User: How does this nanobody sit on transmembrane protein 256?

Target: MARVTPPLPGPEWSARPSVAASGSQSEPPRWAGAVYKRRLAAGGWPVGGAMAGGVFTRVAGLSGALAVGLGAYGAHGFRRSDRDDYLKELFETANKYHFLHSLALLGVPLCRKPLLAGSLLTSGMVMFCGAFYYQAVTGDPVFTKAAPFGGTILIVGWAAMAL

Starting nanobody: EVQLVESGGGLVQPGGSLRLSCAASGFTLDYRYYIGWVRRAPGKGEELVARINPYYGSTYYADSVKGRFTISADISKNTAYLQMNSLRVEDTAVYYCARAELYLGIIRPFDIWGQGTLVTVSS

Computed backbone of the complex, before any changes:
């Protein structure tokens, strides 16, 4: 078959290169065809890792949007004088970690083990930030002891990104 | 019966010190409650002097007393304290201990008041 990939024209050669679309003299050498075919045959899509990593990009997007919304609530709802300064500071800390780990999830698709890292970072973020958000909003420390476990999961999740 | 009982008021010279105590009964000092000291000088309105959450340790001080007064709480004794140092004549007032509830993260108005203790600062 004399059909080859057409060349992409550029501005420097807009004088229309006279590349014949037919004839044996325009065909690539046989050794070039082997290299070209090997590249195309090896062009399959990565499976598993990239698709699992893509899930964490969507989780990062949703979590980041929520972090923006909660930050706006914190700026307007928690700046009222009737709230305890400790709880205001706790909410801001929770929101900061929520943002930071939402951004970390964007890096998860680049990891060698994206499902492990993404699951640990997500789980740890929910537990750590969730406990602090609850305590900040209600004043009730009932979930405070879960925060260290959430923080430990986050540390392990960051470490898993390096594996 | 929910009560707050103040003690420790009296007469003191300018530059002196006093320690007020507020003993709580009928409830436990925990994260749900703030203890505050409010003073009323003759012919003046009420001023919130200091407030503490005994559980979180968060404190508030009026600008007029910062650096001179220290509020503290001892949960095991169910008692809050106001250490008043470097007292001035303008600190003369009746000092009331009061409780406020922390409800859904919001500090509610004071709901329980003590009887008050007189602090007089004069030469």
């Amino acid at each position: 078959m004399a059909r080859v990939t057409p060349p992409l024209p550029g501005p420097e050669w807009s004088a229309r290169p006279s590349v014949a679309a037919s004839g044996s003299q325009s065909e690539p050498p046989r050794w070039a065809g082997a290299v070209y075919k090997r590249r195309l045959a090896a062009g399959g899509w990565p499976v598993g890792g990239a698709m699992a990593g893509g899930v964490f990009t969507r989780v990062a997007g949703l979590s980041g949007a929520l972090a923006v919304g909660l930050g706006a609530y914190g700026a307007h709802g928690f700046r009222r004088s009737d709230r305890d300064d400790y709880l205001k500071e706790l909410f801001e800390t929770a929101n900061k970690y929520h943002f930071l780990h939402s951004l970390a999830l964007l890096g998860v698709p680049l990891c060698r083990k994206p499902l492990l890292a993404g699951s640990l970072l997500t789980s740890g973020m929910v537990m750590f930030c969730g406990a602090f958000y609850y305590q900040a909003v209600t004043g009730d420390p009932v979930f405070t002891k879960a925060a260290p476990f959430g923080g430990t999961i986050l540390i392990v999740g960051w470490a898993a990104m390096a594996l | 019966e929910v009560q707050l009982v103040e003690s420790g008021g009296g007469l003191v010279q300018p530059g002196g010190s006093l320690r007020l105590s507020c003993a709580a009964s009928g409830f436990t000092l925990d994260y749900r409650y703030y203890i505050g000291w409010v003073r009323r000088a003759p012919g003046k309105g009420e001023e919130l002097v200091a407030r503490i959450n005994p559980y979180y340790g968060s404190t508030y001080y009026a600008d007029s007393v910062k650096g001179r007064f220290t509020i503290s709480a001892d949960i095991s004794k169910n008692t809050a304290y106001l250490q008043m140092n470097s007292l001035r004549v303008e600190d003369t007032a009746v000092y009331y201990c009061a409780r406020a509830e922390l409800y859904l993260g919001i500090i509610r108005p004071f709901d329980i008041w003590g009887q008050g203790t007189l602090v007089t600062v004069s030469s």

Reply: All structures and outcomes here are computed rather than measured, so real binding may differ. Numbering is sequential along each chain, without an antibody scheme.

In CDR1, Y31 lies against target G139, D140 and P141, while Y34 hydrogen-bonds to target D84. In CDR2, S58 bonds to that same aspartate and Y55 rests on target P141. Neighbouring Y56 covers target Y86 and L87 and hydrogen-bonds to target Q135 and the G139 backbone. CDR3 relies largely on its backbone, bonding to target D82, R83, V137 and T138. This design is our initial reference.

User: What does Y34H do in CDR1?

Reply: Predicted affinity is about the same, so the reference stays. Histidine, another polar ring, keeps the hydrogen bond and packing with target D84. Binder G105 loses its backbone bond to target V137 at no evident cost.

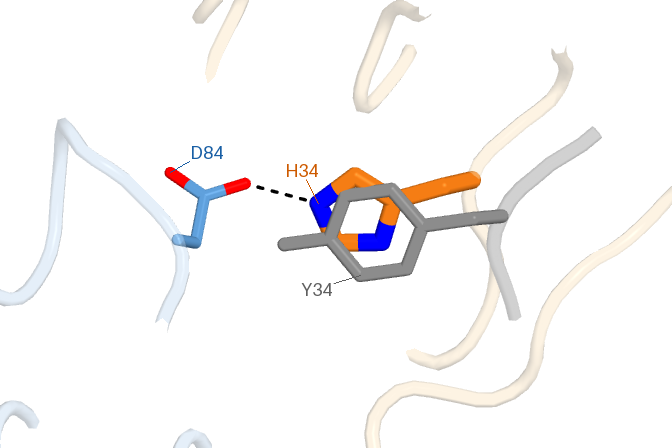
Y34H beside target D84, with the old side chain gray, the new one orange and target residues blue. Each close-up shows one of several predicted models, with close polar atoms joined by dashes; the discussion ignores those that don't recur across predictions.

User: What about N53S/Y55D/I106L?

Reply: Predicted affinity is much lower, and the nanobody cannot be placed reliably. In the reference, N53 grazes target D84, Y55 covers target P141 and I106 touches target D82. Aspartate may be a poor partner for proline's nonpolar ring, but this round cannot separate the edits.

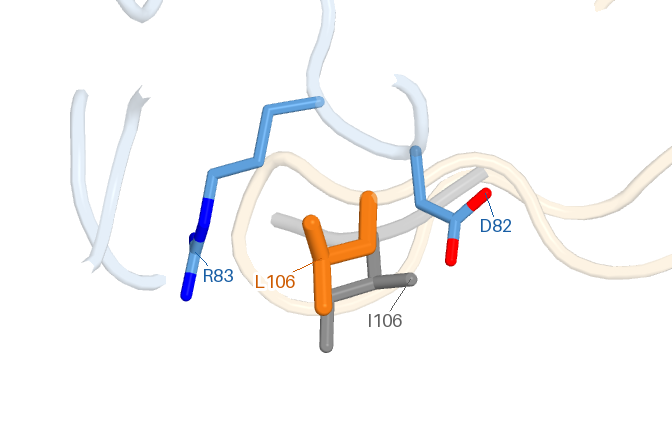
I106L overlaid on the reference pose, near target D82 and R83.

User: And I107T, in CDR3?

Reply: It is expected to hurt badly. Binder I107 packs against target D82 and shares a backbone hydrogen bond with it. The smaller, more polar threonine may support that arrangement poorly, though its own placement is uncertain.

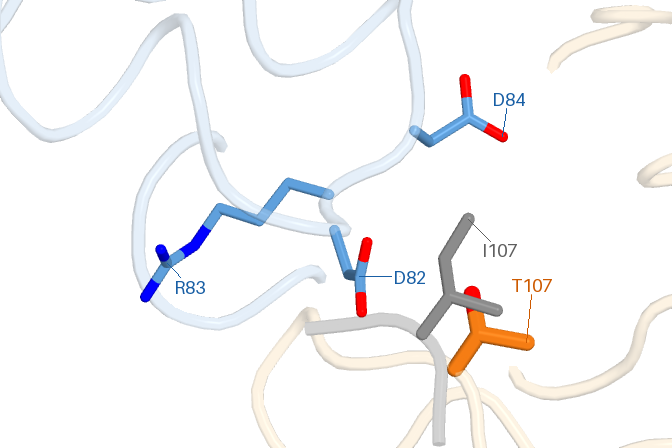
I107T with target D82, R83 and D84.

User: How does L102F fare in the same loop?

Reply: The predicted effect is negative. Binder L102 only brushes target L87 and G139. A rigid ring might fit awkwardly there, but without a dependable pose the contacts cannot settle it.

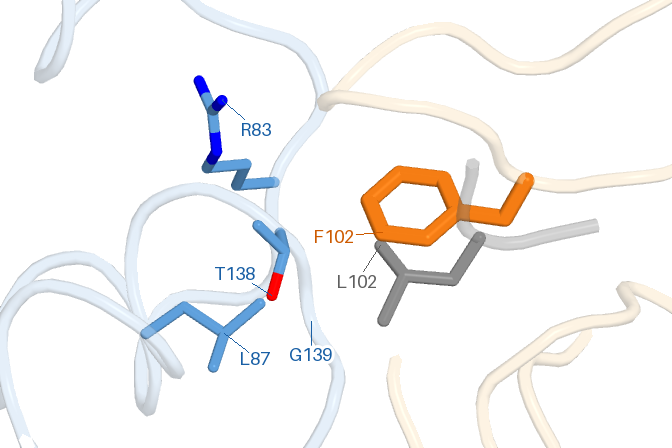
L102F with target R83, L87, T138 and G139.

User: What happens with Y31K/L104Y/I107K?

Reply: It is far inferior by the score, with no clear binding mode. Lysines replace side chains that lie against target G139 to P141 and D82, perhaps sacrificing packing despite the nearby acids. Binder L104, whose backbone bonds to target R83, changes too, so the cause is unresolved.

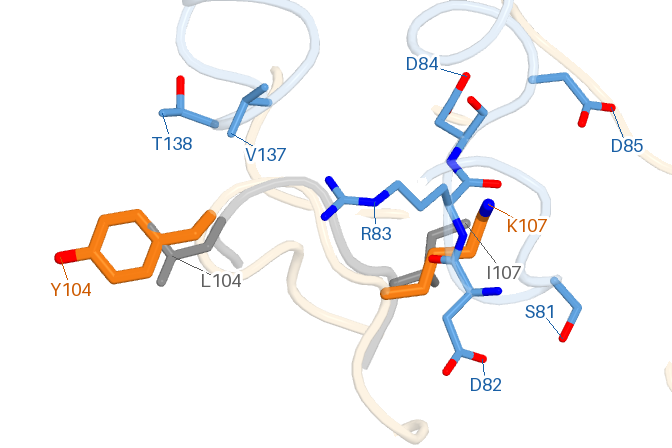
L104Y/I107K overlaid on the reference pose, near target D82, R83 and V137.

User: And Y55F, in CDR2?

Reply: The predicted effect is neutral, and the reference stays. Phenylalanine still rests on target P141, suggesting that the ring matters more than the hydroxyl. The backbone bond from binder G105 to target V137 again drops out.

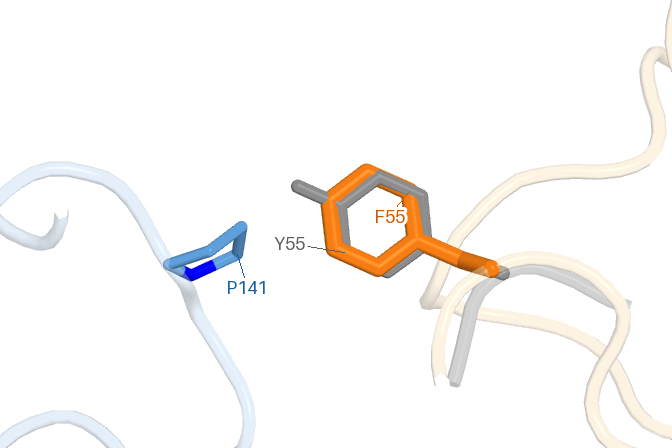
Y55F beside target P141.

User: What does G105Q do?

Reply: Predicted affinity is far lower, and the pose becomes uncertain. Binder G105 makes backbone hydrogen bonds with target V137 and T138 at a helix end. Glutamine's long side chain may hinder that close approach.

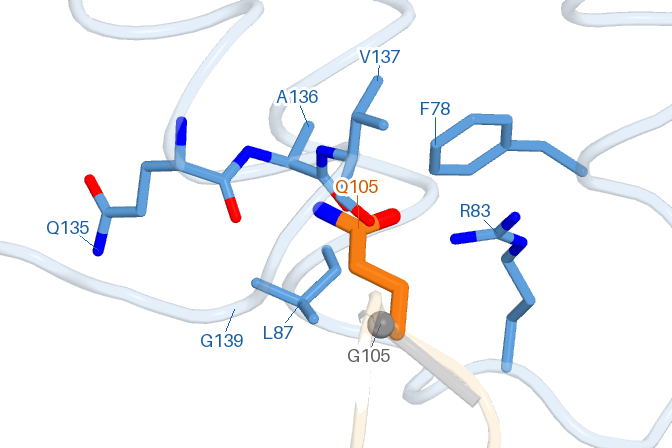
G105Q overlaid on the reference pose, near target R83, A136 and V137.

User: How about Y55M/Y56T/I106Y?

Reply: The predicted effect is strongly negative, and no trustworthy placement emerges. Threonine probably cannot span target Y86, L87, Q135 and G139 as binder Y56 does. However, the residues facing target P141 and D82 also change and may contribute.

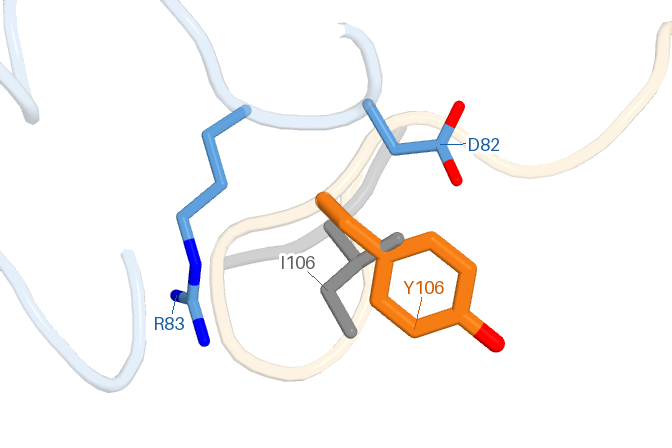
I106Y overlaid on the reference pose, beside target D82 and R83.

User: And Y34V/S58M/I107L?

Reply: This is expected to hurt greatly, and the docking is unresolved. It removes the hydroxyls that bond to target D84 and reshapes the side chain against target D82. Leaving a carboxylate without partners is a plausible cost, though no edit is isolated.

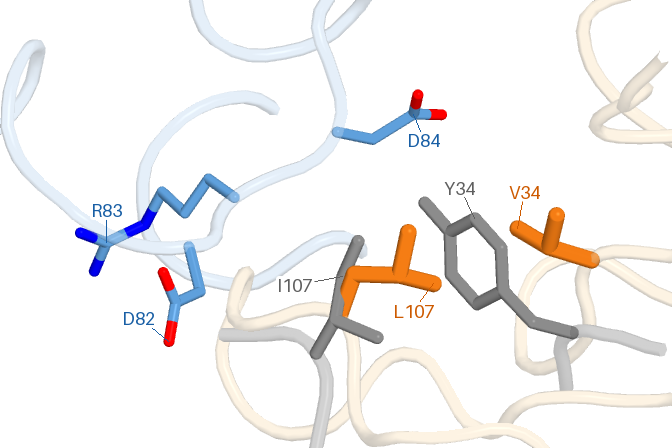
Y34V/I107L with target D82, R83 and D84.

User: What does Y56W do alone?

Reply: Predicted affinity is lower, with no reliable pose. Tryptophan remains aromatic, but is bulkier and lacks the hydroxyl. It probably cannot combine packing against target Y86 and L87 with tyrosine's hydrogen bonds to target Q135 and G139.

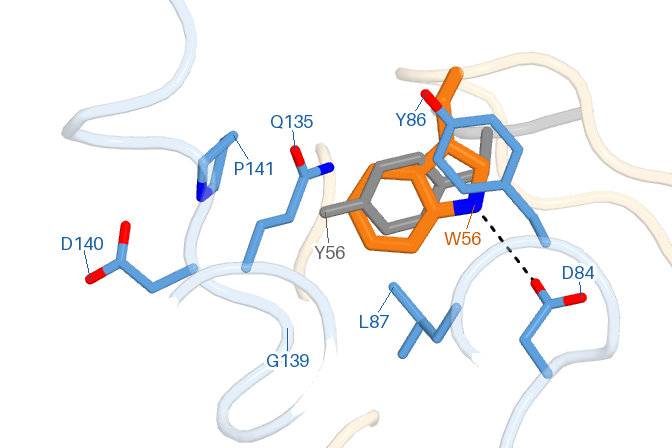
Y56W with target Y86, L87, Q135 and G139.

User: What about I106R?

Reply: Predicted affinity is higher, making this the new reference. Isoleucine simply touches target D82, whereas arginine forms a salt bridge with it. That attraction seems to outweigh both the nearby positive charge of target R83 and the loss of binder I107's backbone bond to target D82.

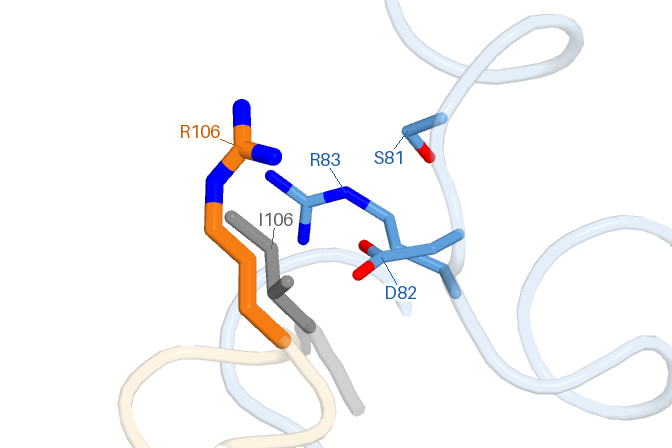
I106R with target S81, D82 and R83.

User: And G105N on that reference?

Reply: It is expected to help, and is carried forward. Asparagine keeps the backbone bond to target V137, packs against it and bonds to the target A136 backbone, while the bond to target T138 goes. Binder I107 gains backbone bonding and packing with target D82, although binder R106 loses its salt bridge. Asparagine may fit because it is shorter than glutamine, but the glutamine round also lacks R106.

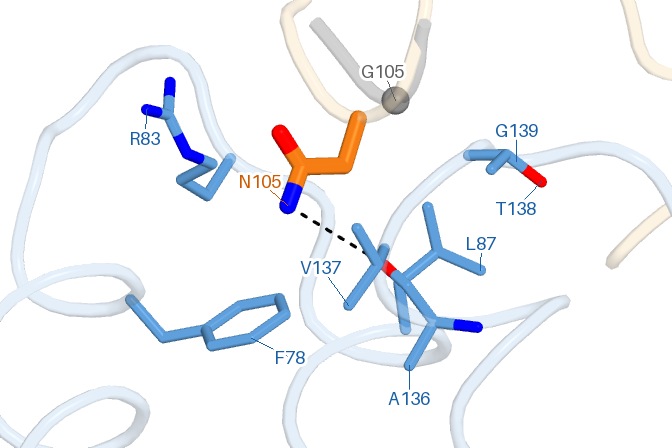
G105N with target A136, V137 and T138.

User: What does R106L do here?

Reply: It is inferior by the score. Leucine keeps the packing against target R83 and removes the like-charge pairing, and binder N105 gains a hydrogen bond to that residue. These contacts do not explain the decline.

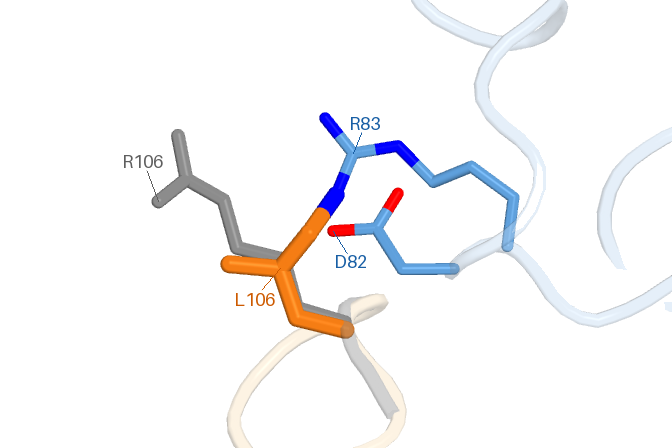
R106L beside target D82 and R83.

User: And R106W?

Reply: Predicted affinity is lower, so arginine stays. Tryptophan lies against target D82 and R83, and binder I107 adds contact with the latter. Extra packing apparently cannot replace a positive charge near the aspartate.

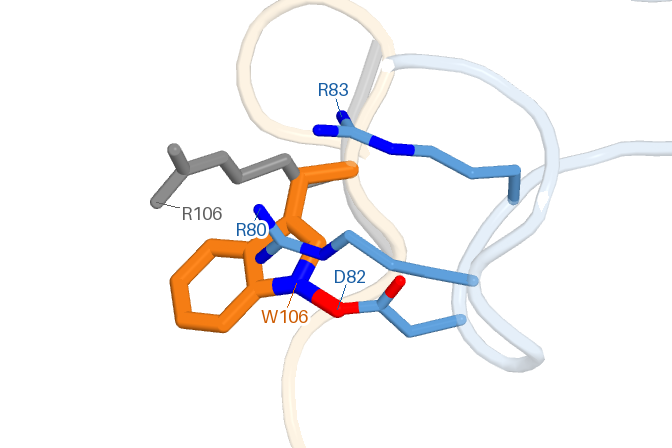
R106W with target R80, D82 and R83.

User: How does S58I fare in CDR2?

Reply: The predicted effect is strongly negative, leaving the pose in doubt. Serine hydrogen-bonds to target D84. Isoleucine's side chain cannot, and probably pushes nonpolar bulk against the charge.

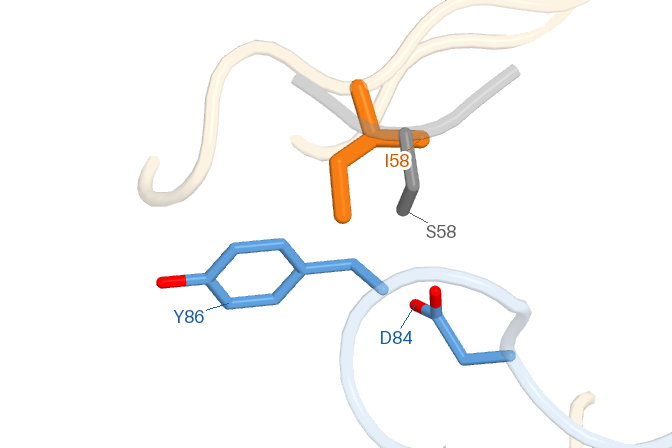
S58I with target D84 and Y86.

User: What about Y31W/Y34H/N105G?

Reply: It is superior by the score and becomes the reference. Binder W31 offers a broader ring to target G139, D140 and P141, while H34 keeps the bond to target D84. The restored glycine gives up the bond to target A136, but its backbone engages target R83, V137 and T138.

Elsewhere, binder L104 gains a backbone bond to target R83, R106 packs against target D82 and nears target R80, and L102 leaves target G139. Tryptophan is a tempting explanation, since Y34H alone is neutral and G105N is favourable earlier, but no round isolates it.

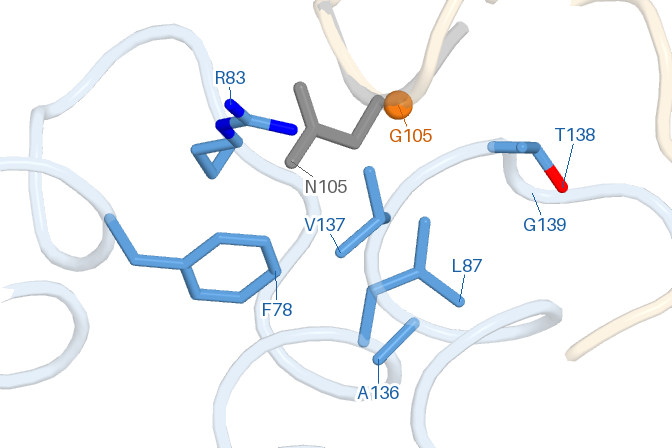
N105G with target R83, A136, V137 and T138.

User: What does R106L do in this setting?

Reply: Predicted affinity is much lower. Here arginine has a salt bridge and packing with target D82, while leucine touches only target R83. Losing that bridge may explain why the same edit costs more than before.

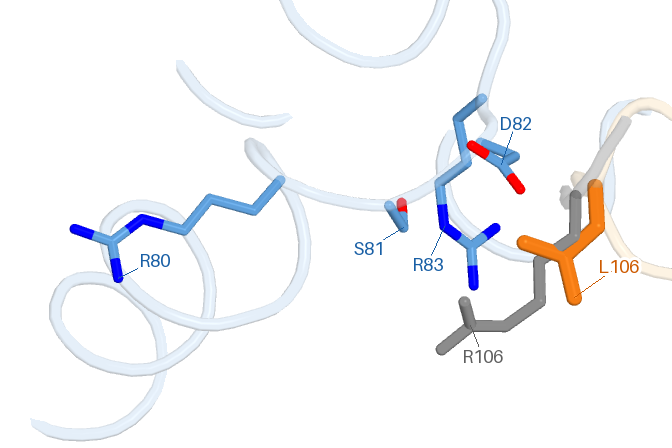
R106L with target R80, S81, D82 and R83.

User: And W31T/L104V/G105W?

Reply: It is expected to hurt severely, with no credible placement. Threonine offers less surface to target G139 through P141, valine may constrain the backbone bonding to target R83, and tryptophan may crowd target V137. Any of these could contribute.

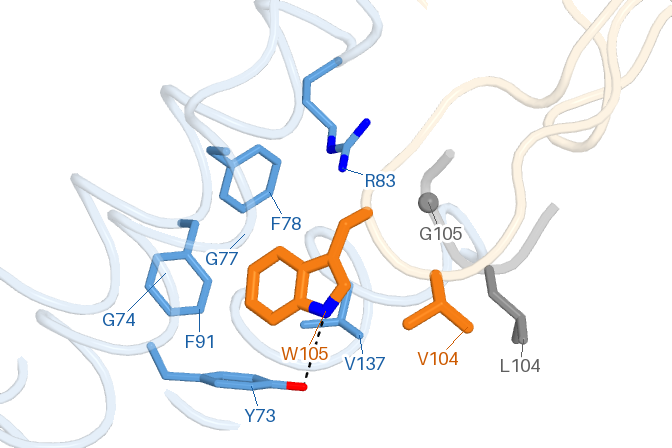
L104V/G105W with target F78, R83 and V137.

User: Which design comes out best overall?

Reply: The one carrying Y31W/Y34H/I106R, with much higher predicted affinity than the start and a confidently modelled interface.

Final nanobody: EVQLVESGGGLVQPGGSLRLSCAASGFTLDWRYHIGWVRRAPGKGEELVARINPYYGSTYYADSVKGRFTISADISKNTAYLQMNSLRVEDTAVYYCARAELYLGRIRPFDIWGQGTLVTVSS

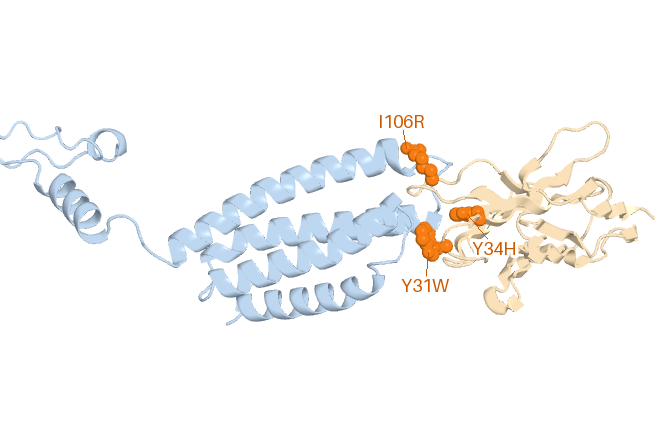
The final complex, with the target pale blue, the binder pale orange and the Y31W/Y34H/I106R side chains as orange spheres.

User: What does this target want from a binder?

Reply: The predictions favor aromatic cover around target G139 to P141, from tryptophan at binder position 31 and tyrosine or phenylalanine at 55. Tyrosine at 56 combines packing with hydrogen bonds. Target D84 suits polar partners: histidine or tyrosine at binder position 34, and serine at 58.

In CDR3, they favor arginine at 106 and isoleucine at 107 against target D82, with leucines retained at 102 and 104. Glycine or asparagine at 105 lets the backbone meet target V137.

They disfavor glutamine at binder position 105, leucine or tryptophan replacing R106, threonine at 107, nonpolar bulk at 58, tryptophan at 56 and phenylalanine at 102.